Designing a minibinder against an XRE family transcriptional regulator

The target is an XRE family transcriptional regulator from the Bacteroidota/Chlorobiota group.

Target sequence: MSKSVVKSEIELFAINKAKKLREEANLSQSELAFKLGVSNGFIGQVESIKFPSKYNLDHIDKLALIFNCSPKEFLPELPINKNSEEFLL

Starting binder: SAETEAFLRYLHRALEQLSREDVLDVIEELRDELRHIERKGAPPEEIEAQRRYVAVAEAIYRRRFQ

Here is the predicted structure of the unmutated complex.
Amino acid sequence: MSKSVVKSEIELFAINKAKKLREEANLSQSELAFKLGVSNGFIGQVESIKFPSKYNLDHIDKLALIFNCSPKEFLPELPINKNSEEFLL
Amino acid sequence: SAETEAFLRYLHRALEQLSREDVLDVIEELRDELRHIERKGAPPEEIEAQRRYVAVAEAIYRRRFQ
């Protein structure tokens, strides 16, 4: 398994959803950082699988406000199995 | 800006610890964001900062792996 040890599969779910919404809104990483009230580099760190940065629940709530959606959109409908490659394969 | 310099220091520390393949992945992520903000016409300061991130990451790669 080659995924980052510092980000869990459910953390990546939220990150990938936020990234999709950011790109659909045509926002730069810096613009989203400003809207979220975090440092300019934070979104880049979170979106990279090589860095340990991740969204906390307060970030998720604010992201939902920014993108005008339910905070539930950043979580999977069902729990994620720890062996996600088996679950997805 | 102070935030730009802080991110450059963080980037430098992180890229010193990563494998060749991982450094290349980070460089491509930085280049992708640069292309995005250039296409949307972001403020010159934002574009310049992102160009510096790319340039520093590329220089680290060349120093470490060439």
């Amino acid at each position: 398994m080659s995924k980052s040890v510092v980000k869990s599969e459910i953390e990546l779910f939220a990150i990938n959803k936020a990234k999709k919404l950011r790109e659909e809104a045509n926002l730069s990483q810096s613009e989203l950082a400003f809207k979220l009230g975090v440092s300019n580099g934070f979104i880049g760190q979170v979106e990279s699988i090589k860095f340990p940065s991740k969204y906390n629940l307060d970030h998720i709530d604010k992201l939902a406000l920014i993108f005008n959606c339910s905070p539930k959109e950043f979580l999977p409908e069902l729990p994620i199995n720890k062996n996600s490659e088996e679950f997805l394969l | 800006s102070a935030e730009t310099e802080a991110f450059l220091r963080y980037l430098h520390r992180a890229l010193e610890q990563l494998s060749r393949e991982d450094v290349l992945d980070v460089i491509e992520e930085l280049r992708d964001e640069l292309r995005h903000i250039e296409r949307k016409g972001a403020p010159p300061e934002e574009i310049e900062a992102q160009r510096r991130y790319v340039a520093v990451a590329e220089a680290i790669y060349r120093r470490r792996f060439q």

None of these binders has been made or assayed, so every structure and binding effect is a prediction.

Q: The starting binder is the first reference, the design to beat. What do A14->V in its helix 1 and D25->W in helix 2 do together?

A: Computed binding stays about level, and the reference is kept. V14 rests against target F51, as the alanine does. W25 gives up a salt bridge to target K50 but lies against target M1, I49 and K50, so added surface contact may offset the lost charge pair.

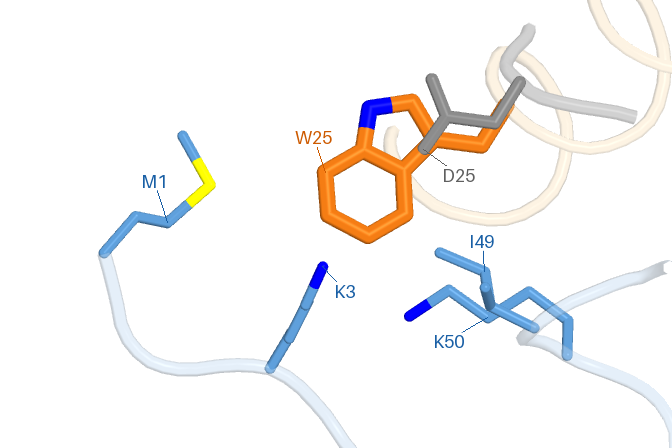
D25->W is shown with the old side chain gray, the new one orange, and target M1, K3, I49 and K50 blue. Each close-up shows one of several predicted models, with close polar atoms joined by dashes; the discussion ignores those that don't recur across predictions.

Q: How does a candidate with E3->N in helix 1 and K40->Y in helix 2 compare?

A: Predicted affinity is essentially unchanged, and neither replacement is kept. N3 still touches target N40 but loses the hydrogen bond. Y40 exchanges a salt bridge with target E31 for hydrogen bonds to E31 and the target's S28 backbone. Elsewhere, binder H36 loses its bond to target N26, and binder E33 sits near the like charges of target E23 and E47. Gains and losses may cancel.

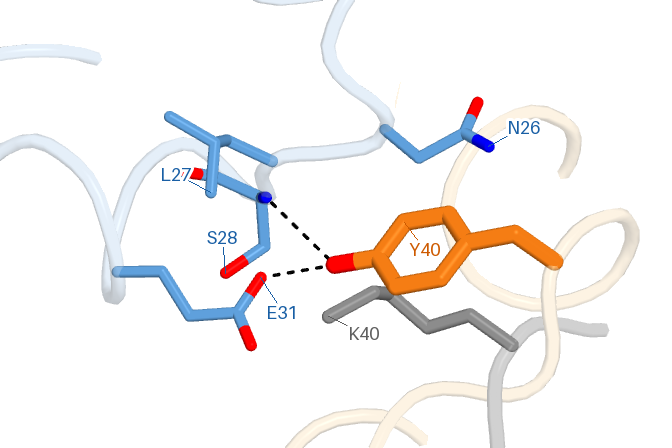
K40->Y appears beside target N26, L27, S28 and E31.

Q: What follows from E33->L in helix 2?

A: The calculation disfavors it. E33 forms a salt bridge with target R22 and a hydrogen bond to the backbone of target Q29. Leucine can make neither, which may be why this candidate cannot be placed reliably on the target.

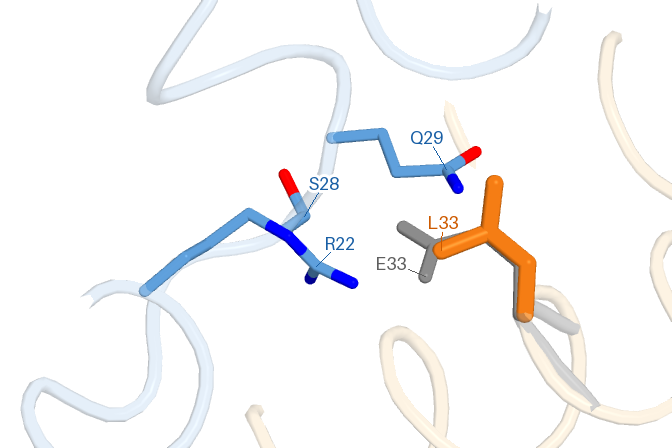
E33->L is laid onto the reference pose, with target R22, S28 and Q29.

Q: In helix 3, what is the effect of E46->H?

A: Predicted binding is weaker. E46 hydrogen-bonds to target S28 and lies against target S30. A carboxylate is a good acceptor for a serine hydroxyl, and a histidine ring may not reproduce that geometry, though the candidate's own contacts are uncertain.

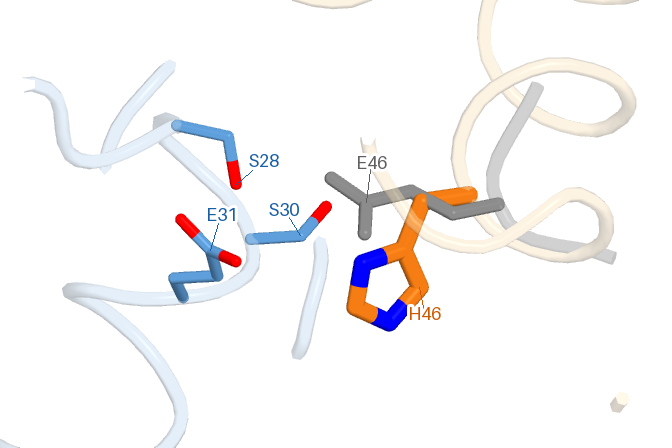
E46->H is drawn with target S28, S30 and E31.

Q: How does E33->R, in helix 2, fare?

A: By the model, this candidate is less likely to bind, and its placement is unresolved. Arginine is long and polar, but it puts a positive charge where glutamate pairs with target R22. Taken with leucine, this suggests that the negative charge matters here.

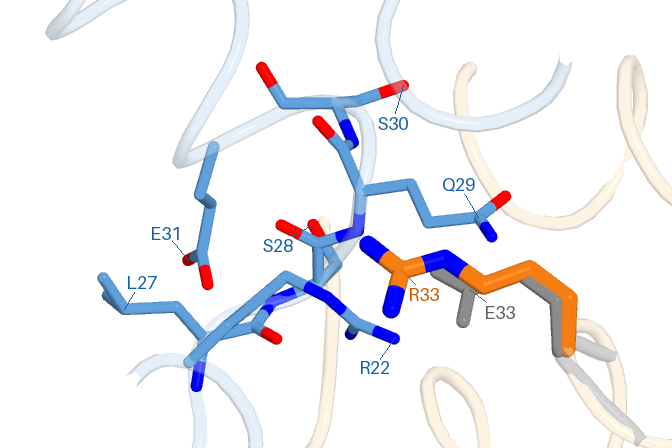
E33->R is overlaid on the reference pose near target R22 and L27 through E31.

Q: What happens with F7->M in helix 1 and I37->V in helix 2?

A: The calculation shows no clear preference, so the reference stands. F7 lies against target G41 and Q45, and I37 against target S28, whereas M7 and V37 only graze those partners. Hydrophobic contact with these small or polar residues may be worth little.

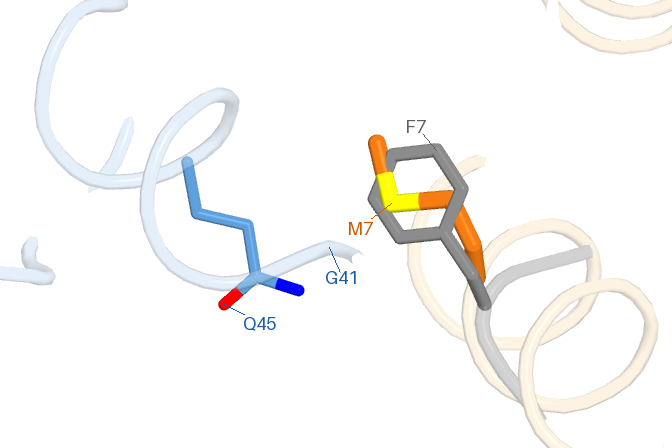
F7->M is shown next to target G41 and Q45.

Q: What does E3->Y do near the start of helix 1?

A: Computed binding goes down. E3 touches target N40 and hydrogen-bonds to it, while the tyrosine candidate has no dependable bound arrangement. Since the earlier asparagine candidate loses that bond without a net cost, the ring's bulk may be part of the problem.

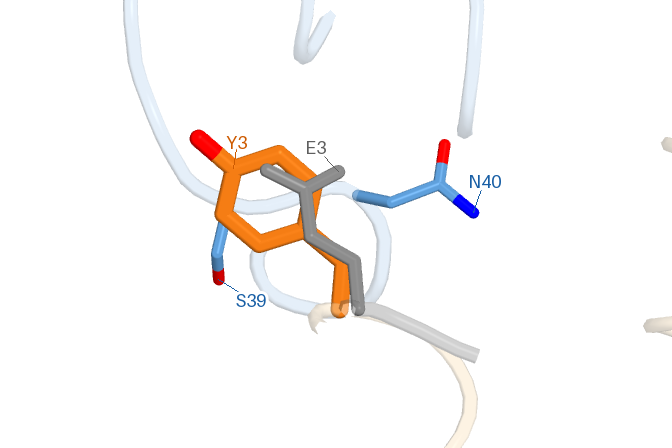
E3->Y appears with target S39 and N40.

Q: How does F7->Q in helix 1 compare?

A: Predicted affinity is much higher, and this candidate becomes the reference. Q7 keeps the contact with target G41 and Q45 and adds a hydrogen bond to Q45. Binder Y53 also gains a hydrogen bond to target N40. An amide can satisfy another amide as phenylalanine and methionine cannot, which plausibly explains the gain.

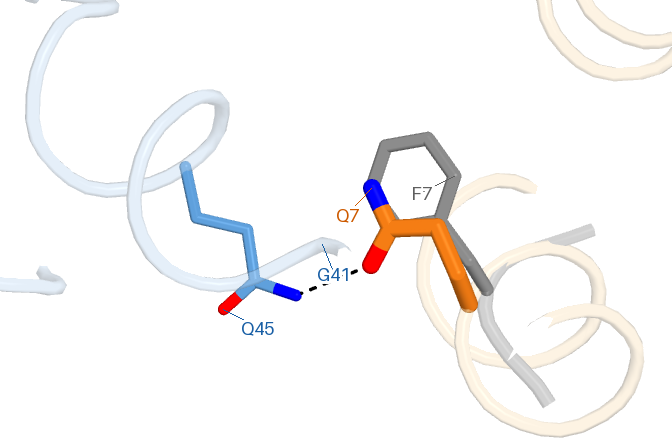
F7->Q is drawn beside target G41 and Q45.

Q: With Q7 in place, what comes of D22->V in helix 2?

A: It is strongly disfavored by the calculation, which finds no trustworthy placement. D22 sits against target K50 and forms a salt bridge with it. Valine offers the lysine no countercharge, the likely source of the loss.

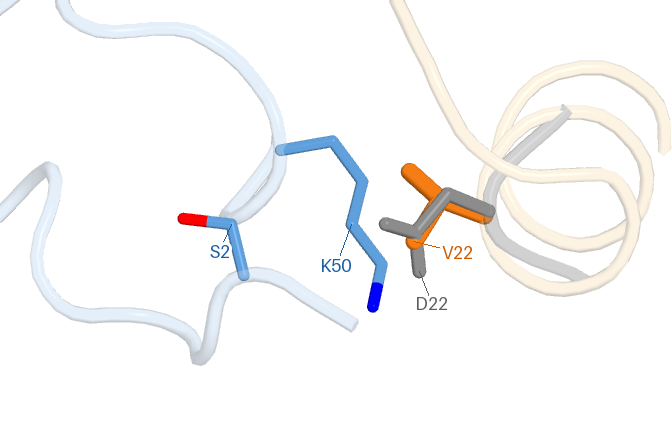
D22->V is laid onto the reference pose beside target S2 and K50.

Q: What about E3->L in helix 1 together with I37->H in helix 2?

A: Computed binding drops sharply. In the reference, E3 hydrogen-bonds to the backbone of target N40, and I37 only brushes target S28. A leucine side chain cannot form that bond, and histidine may fit poorly near the serine. The new contacts are uncertain, and neither replacement can be blamed alone.

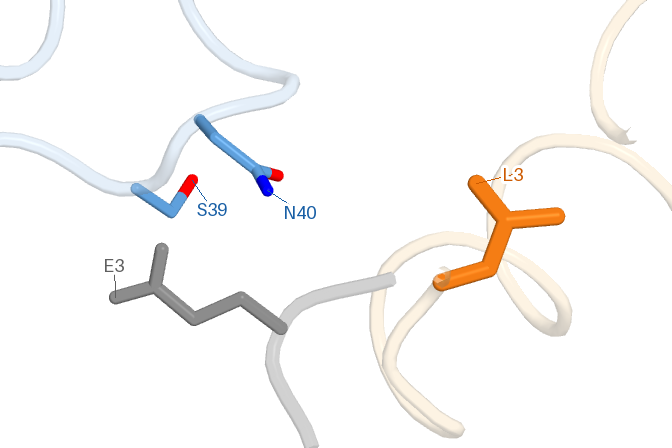
E3->L is superimposed on the reference pose with target S39 and N40.

Q: What does E3->T do by itself?

A: Predicted binding is far weaker. T3 touches target S39 and N40 but lacks the bond to the N40 backbone, and binder H36 also loses its bond to target N26. Short, branched threonine may lack the necessary reach. Asparagine is tolerated without a bond, but in a different reference and alongside another replacement.

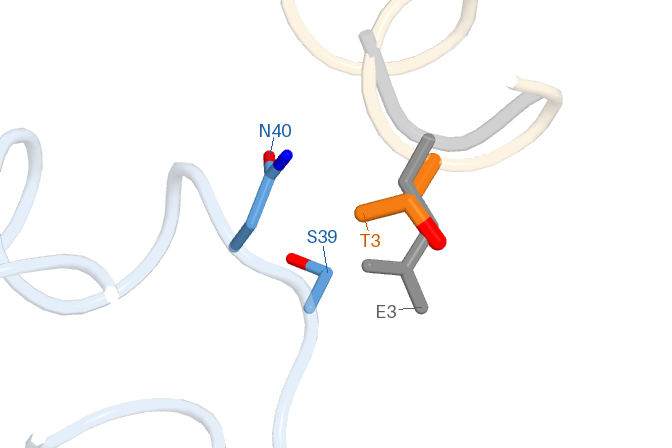
E3->T is shown against target S39 and N40.

Q: How does the binder respond to H36->N in helix 2?

A: Its predicted affinity is lower. H36 hydrogen-bonds to target N26, whereas N36 merely skims target S28. Contact between binder L11 and target F51 also disappears. Asparagine is polar too, but may be too small to span this gap.

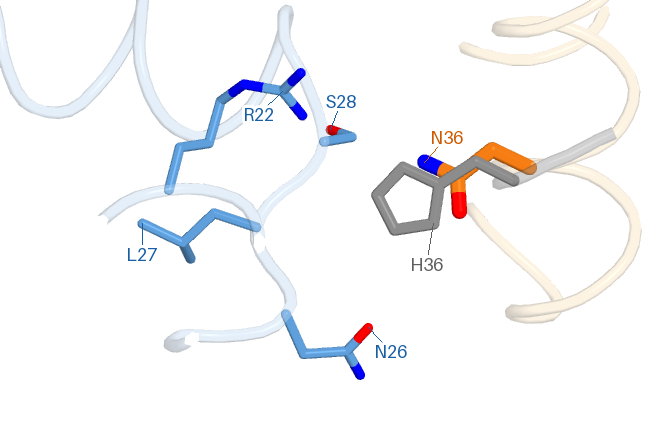
H36->N appears among target R22, N26, L27 and S28.

Q: What is the result of V26->S in helix 2?

A: The model makes binding less likely. V26 nestles against target K50 and F51, which serine hardly reaches. The lysine's carbon chain and the phenyl ring offer a nonpolar surface that probably suits valine better than a small hydroxyl side chain.

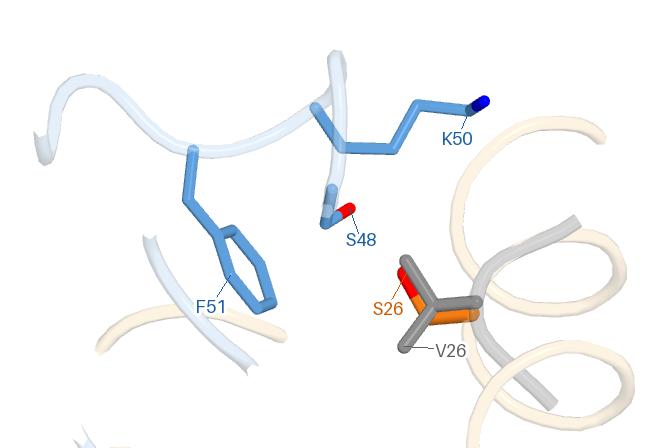
V26->S is drawn with target S48, K50 and F51.

Q: Y10->H exchanges one ring for another in helix 1. What happens?

A: Computed binding goes down. H10 touches target Q45 and F51 just as Y10 does, so its direct partners do not explain the result. The cost may be indirect, since binder L11 loses contact with target F51 and binder Y53 loses its hydrogen bond to target N40.

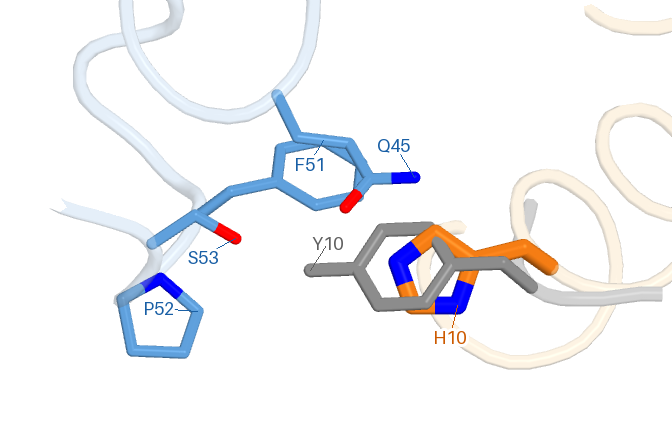
Y10->H is shown near target Q45, F51, P52 and S53.

Q: How do D25->E and I37->V, both in helix 2, fare together?

A: The pair is favored by the calculation and joins Q7 in the new reference. E25 keeps the salt bridge to target K50 without lying as closely against it, and V37, like isoleucine, only grazes target S28. These contacts do not explain the gain. Glutamate's extra length might ease the charge pairing, but neither replacement is tried alone.

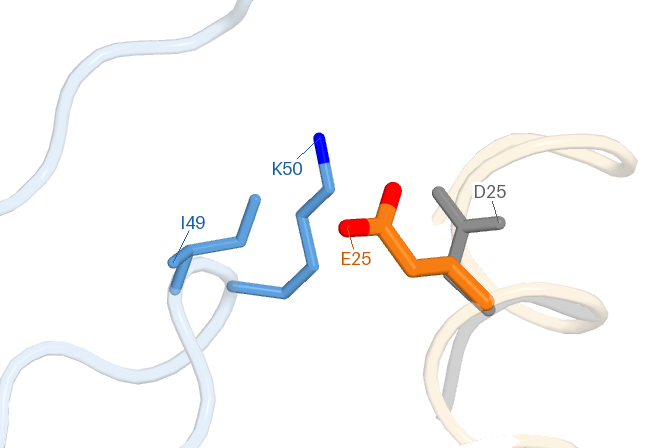
D25->E appears beside target I49 and K50.

Q: On this reference, what does E33->H in helix 2 do?

A: Predicted affinity is much lower, with no reliable bound structure. Histidine can form hydrogen bonds but has no negative charge for target R22, and it may miss the target's Q29 backbone too. Leucine, arginine and histidine all point to a need for glutamate's carboxylate.

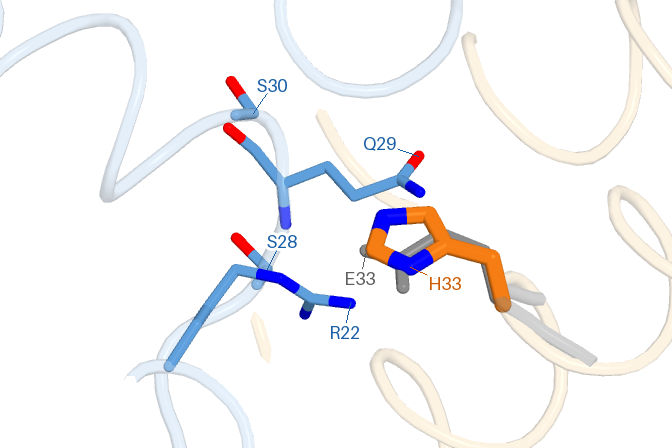
E33->H is laid onto the reference pose with target R22, S28, Q29 and S30.

Q: What is the effect of V26->W in helix 2?

A: The candidate is far less likely to bind, by the model, and its position on the target is uncertain. Tryptophan is probably too large for the space valine fills against target K50 and F51. With serine also disfavored, the site seems to suit a compact nonpolar group.

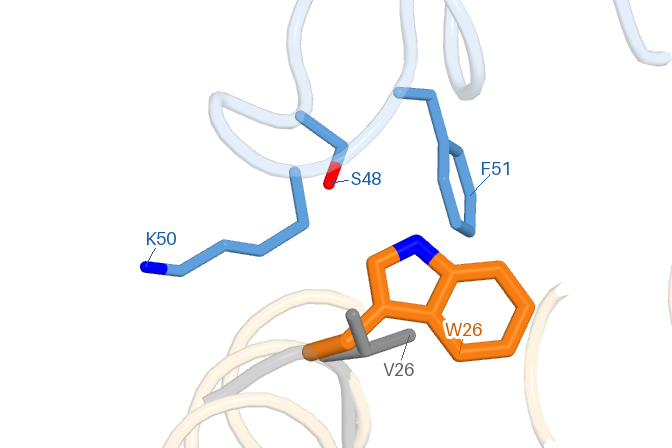
V26->W is overlaid on the reference pose near target S48, K50 and F51.

Q: How does H36->F in helix 2 compare?

A: Predicted binding is stronger, and F36 is carried into the reference. It gives up the hydrogen bond to target N26 but spreads across target E23, N26, L27 and S28. Binder E46 also trades simple contact with target S30 for a hydrogen bond. Broad contact from a ring appears to outweigh the lost bond, consistent with the poorer showing of the smaller asparagine.

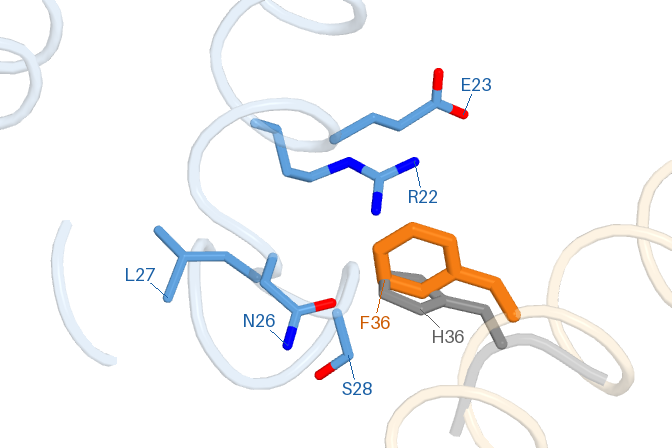
H36->F is drawn among target R22, E23, N26, L27 and S28.

Q: What follows from Y10->K in helix 1 combined with F36->T in helix 2?

A: Computed binding falls steeply, and the reference is retained. K10 scarcely reaches target Q45 and F51, and T36 keeps only target S28 from the ring's footprint. Binder L18 gains contact with target K50, but binder E33 loses its salt bridge to target R22, and binder E25 and K40 lose contact with target I49 and N26, respectively. Removing both rings probably loosens the whole interface, though their shares cannot be separated.

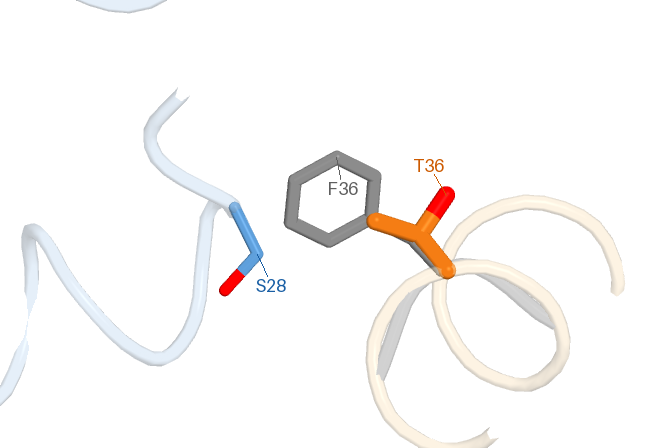
F36->T is shown by target S28, with the reference binder laid onto the candidate's pose.

The best design carries F7->Q, D25->E, H36->F and I37->V. Its predicted binding is far stronger than that of the starting binder, and its interface is modelled with confidence.

Final binder: SAETEAQLRYLHRALEQLSREDVLEVIEELRDELRFVERKGAPPEEIEAQRRYVAVAEAIYRRRFQ

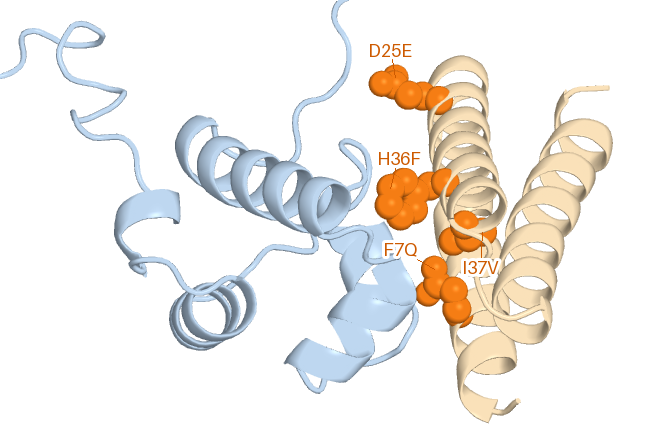
The whole final complex has the target in pale blue, the binder in pale orange, and the side chains that differ from the start as orange spheres.

The predictions favor a binder that matches the target's polar groups and covers its surface with side chains of suitable size. In helix 1, that means glutamate at position 3 for the backbone of target N40, glutamine at 7 to hydrogen-bond with target Q45, and tyrosine at 10, which joins binder L11 and A14 against target F51.

In helix 2, they favor aspartate at 22 for target K50, a compact nonpolar residue at 26 for target K50 and F51, glutamate at 33 for target R22 and Q29, and phenylalanine at 36 over the target's N26 to S28 loop. E25, which ends up against target I49, and V37 are supported only as a pair. Binder E29 hydrogen-bonds to target S48 and the I49 backbone but is never varied. In helix 3, glutamate at 46 suits target S28 and S30.

The changes to avoid, by these predictions, are removing the negative charge at binder positions 22, 33 or 46, putting tyrosine or threonine at 3, making 26 either small and polar or very bulky, and shrinking the aromatic side chains at 10 and 36.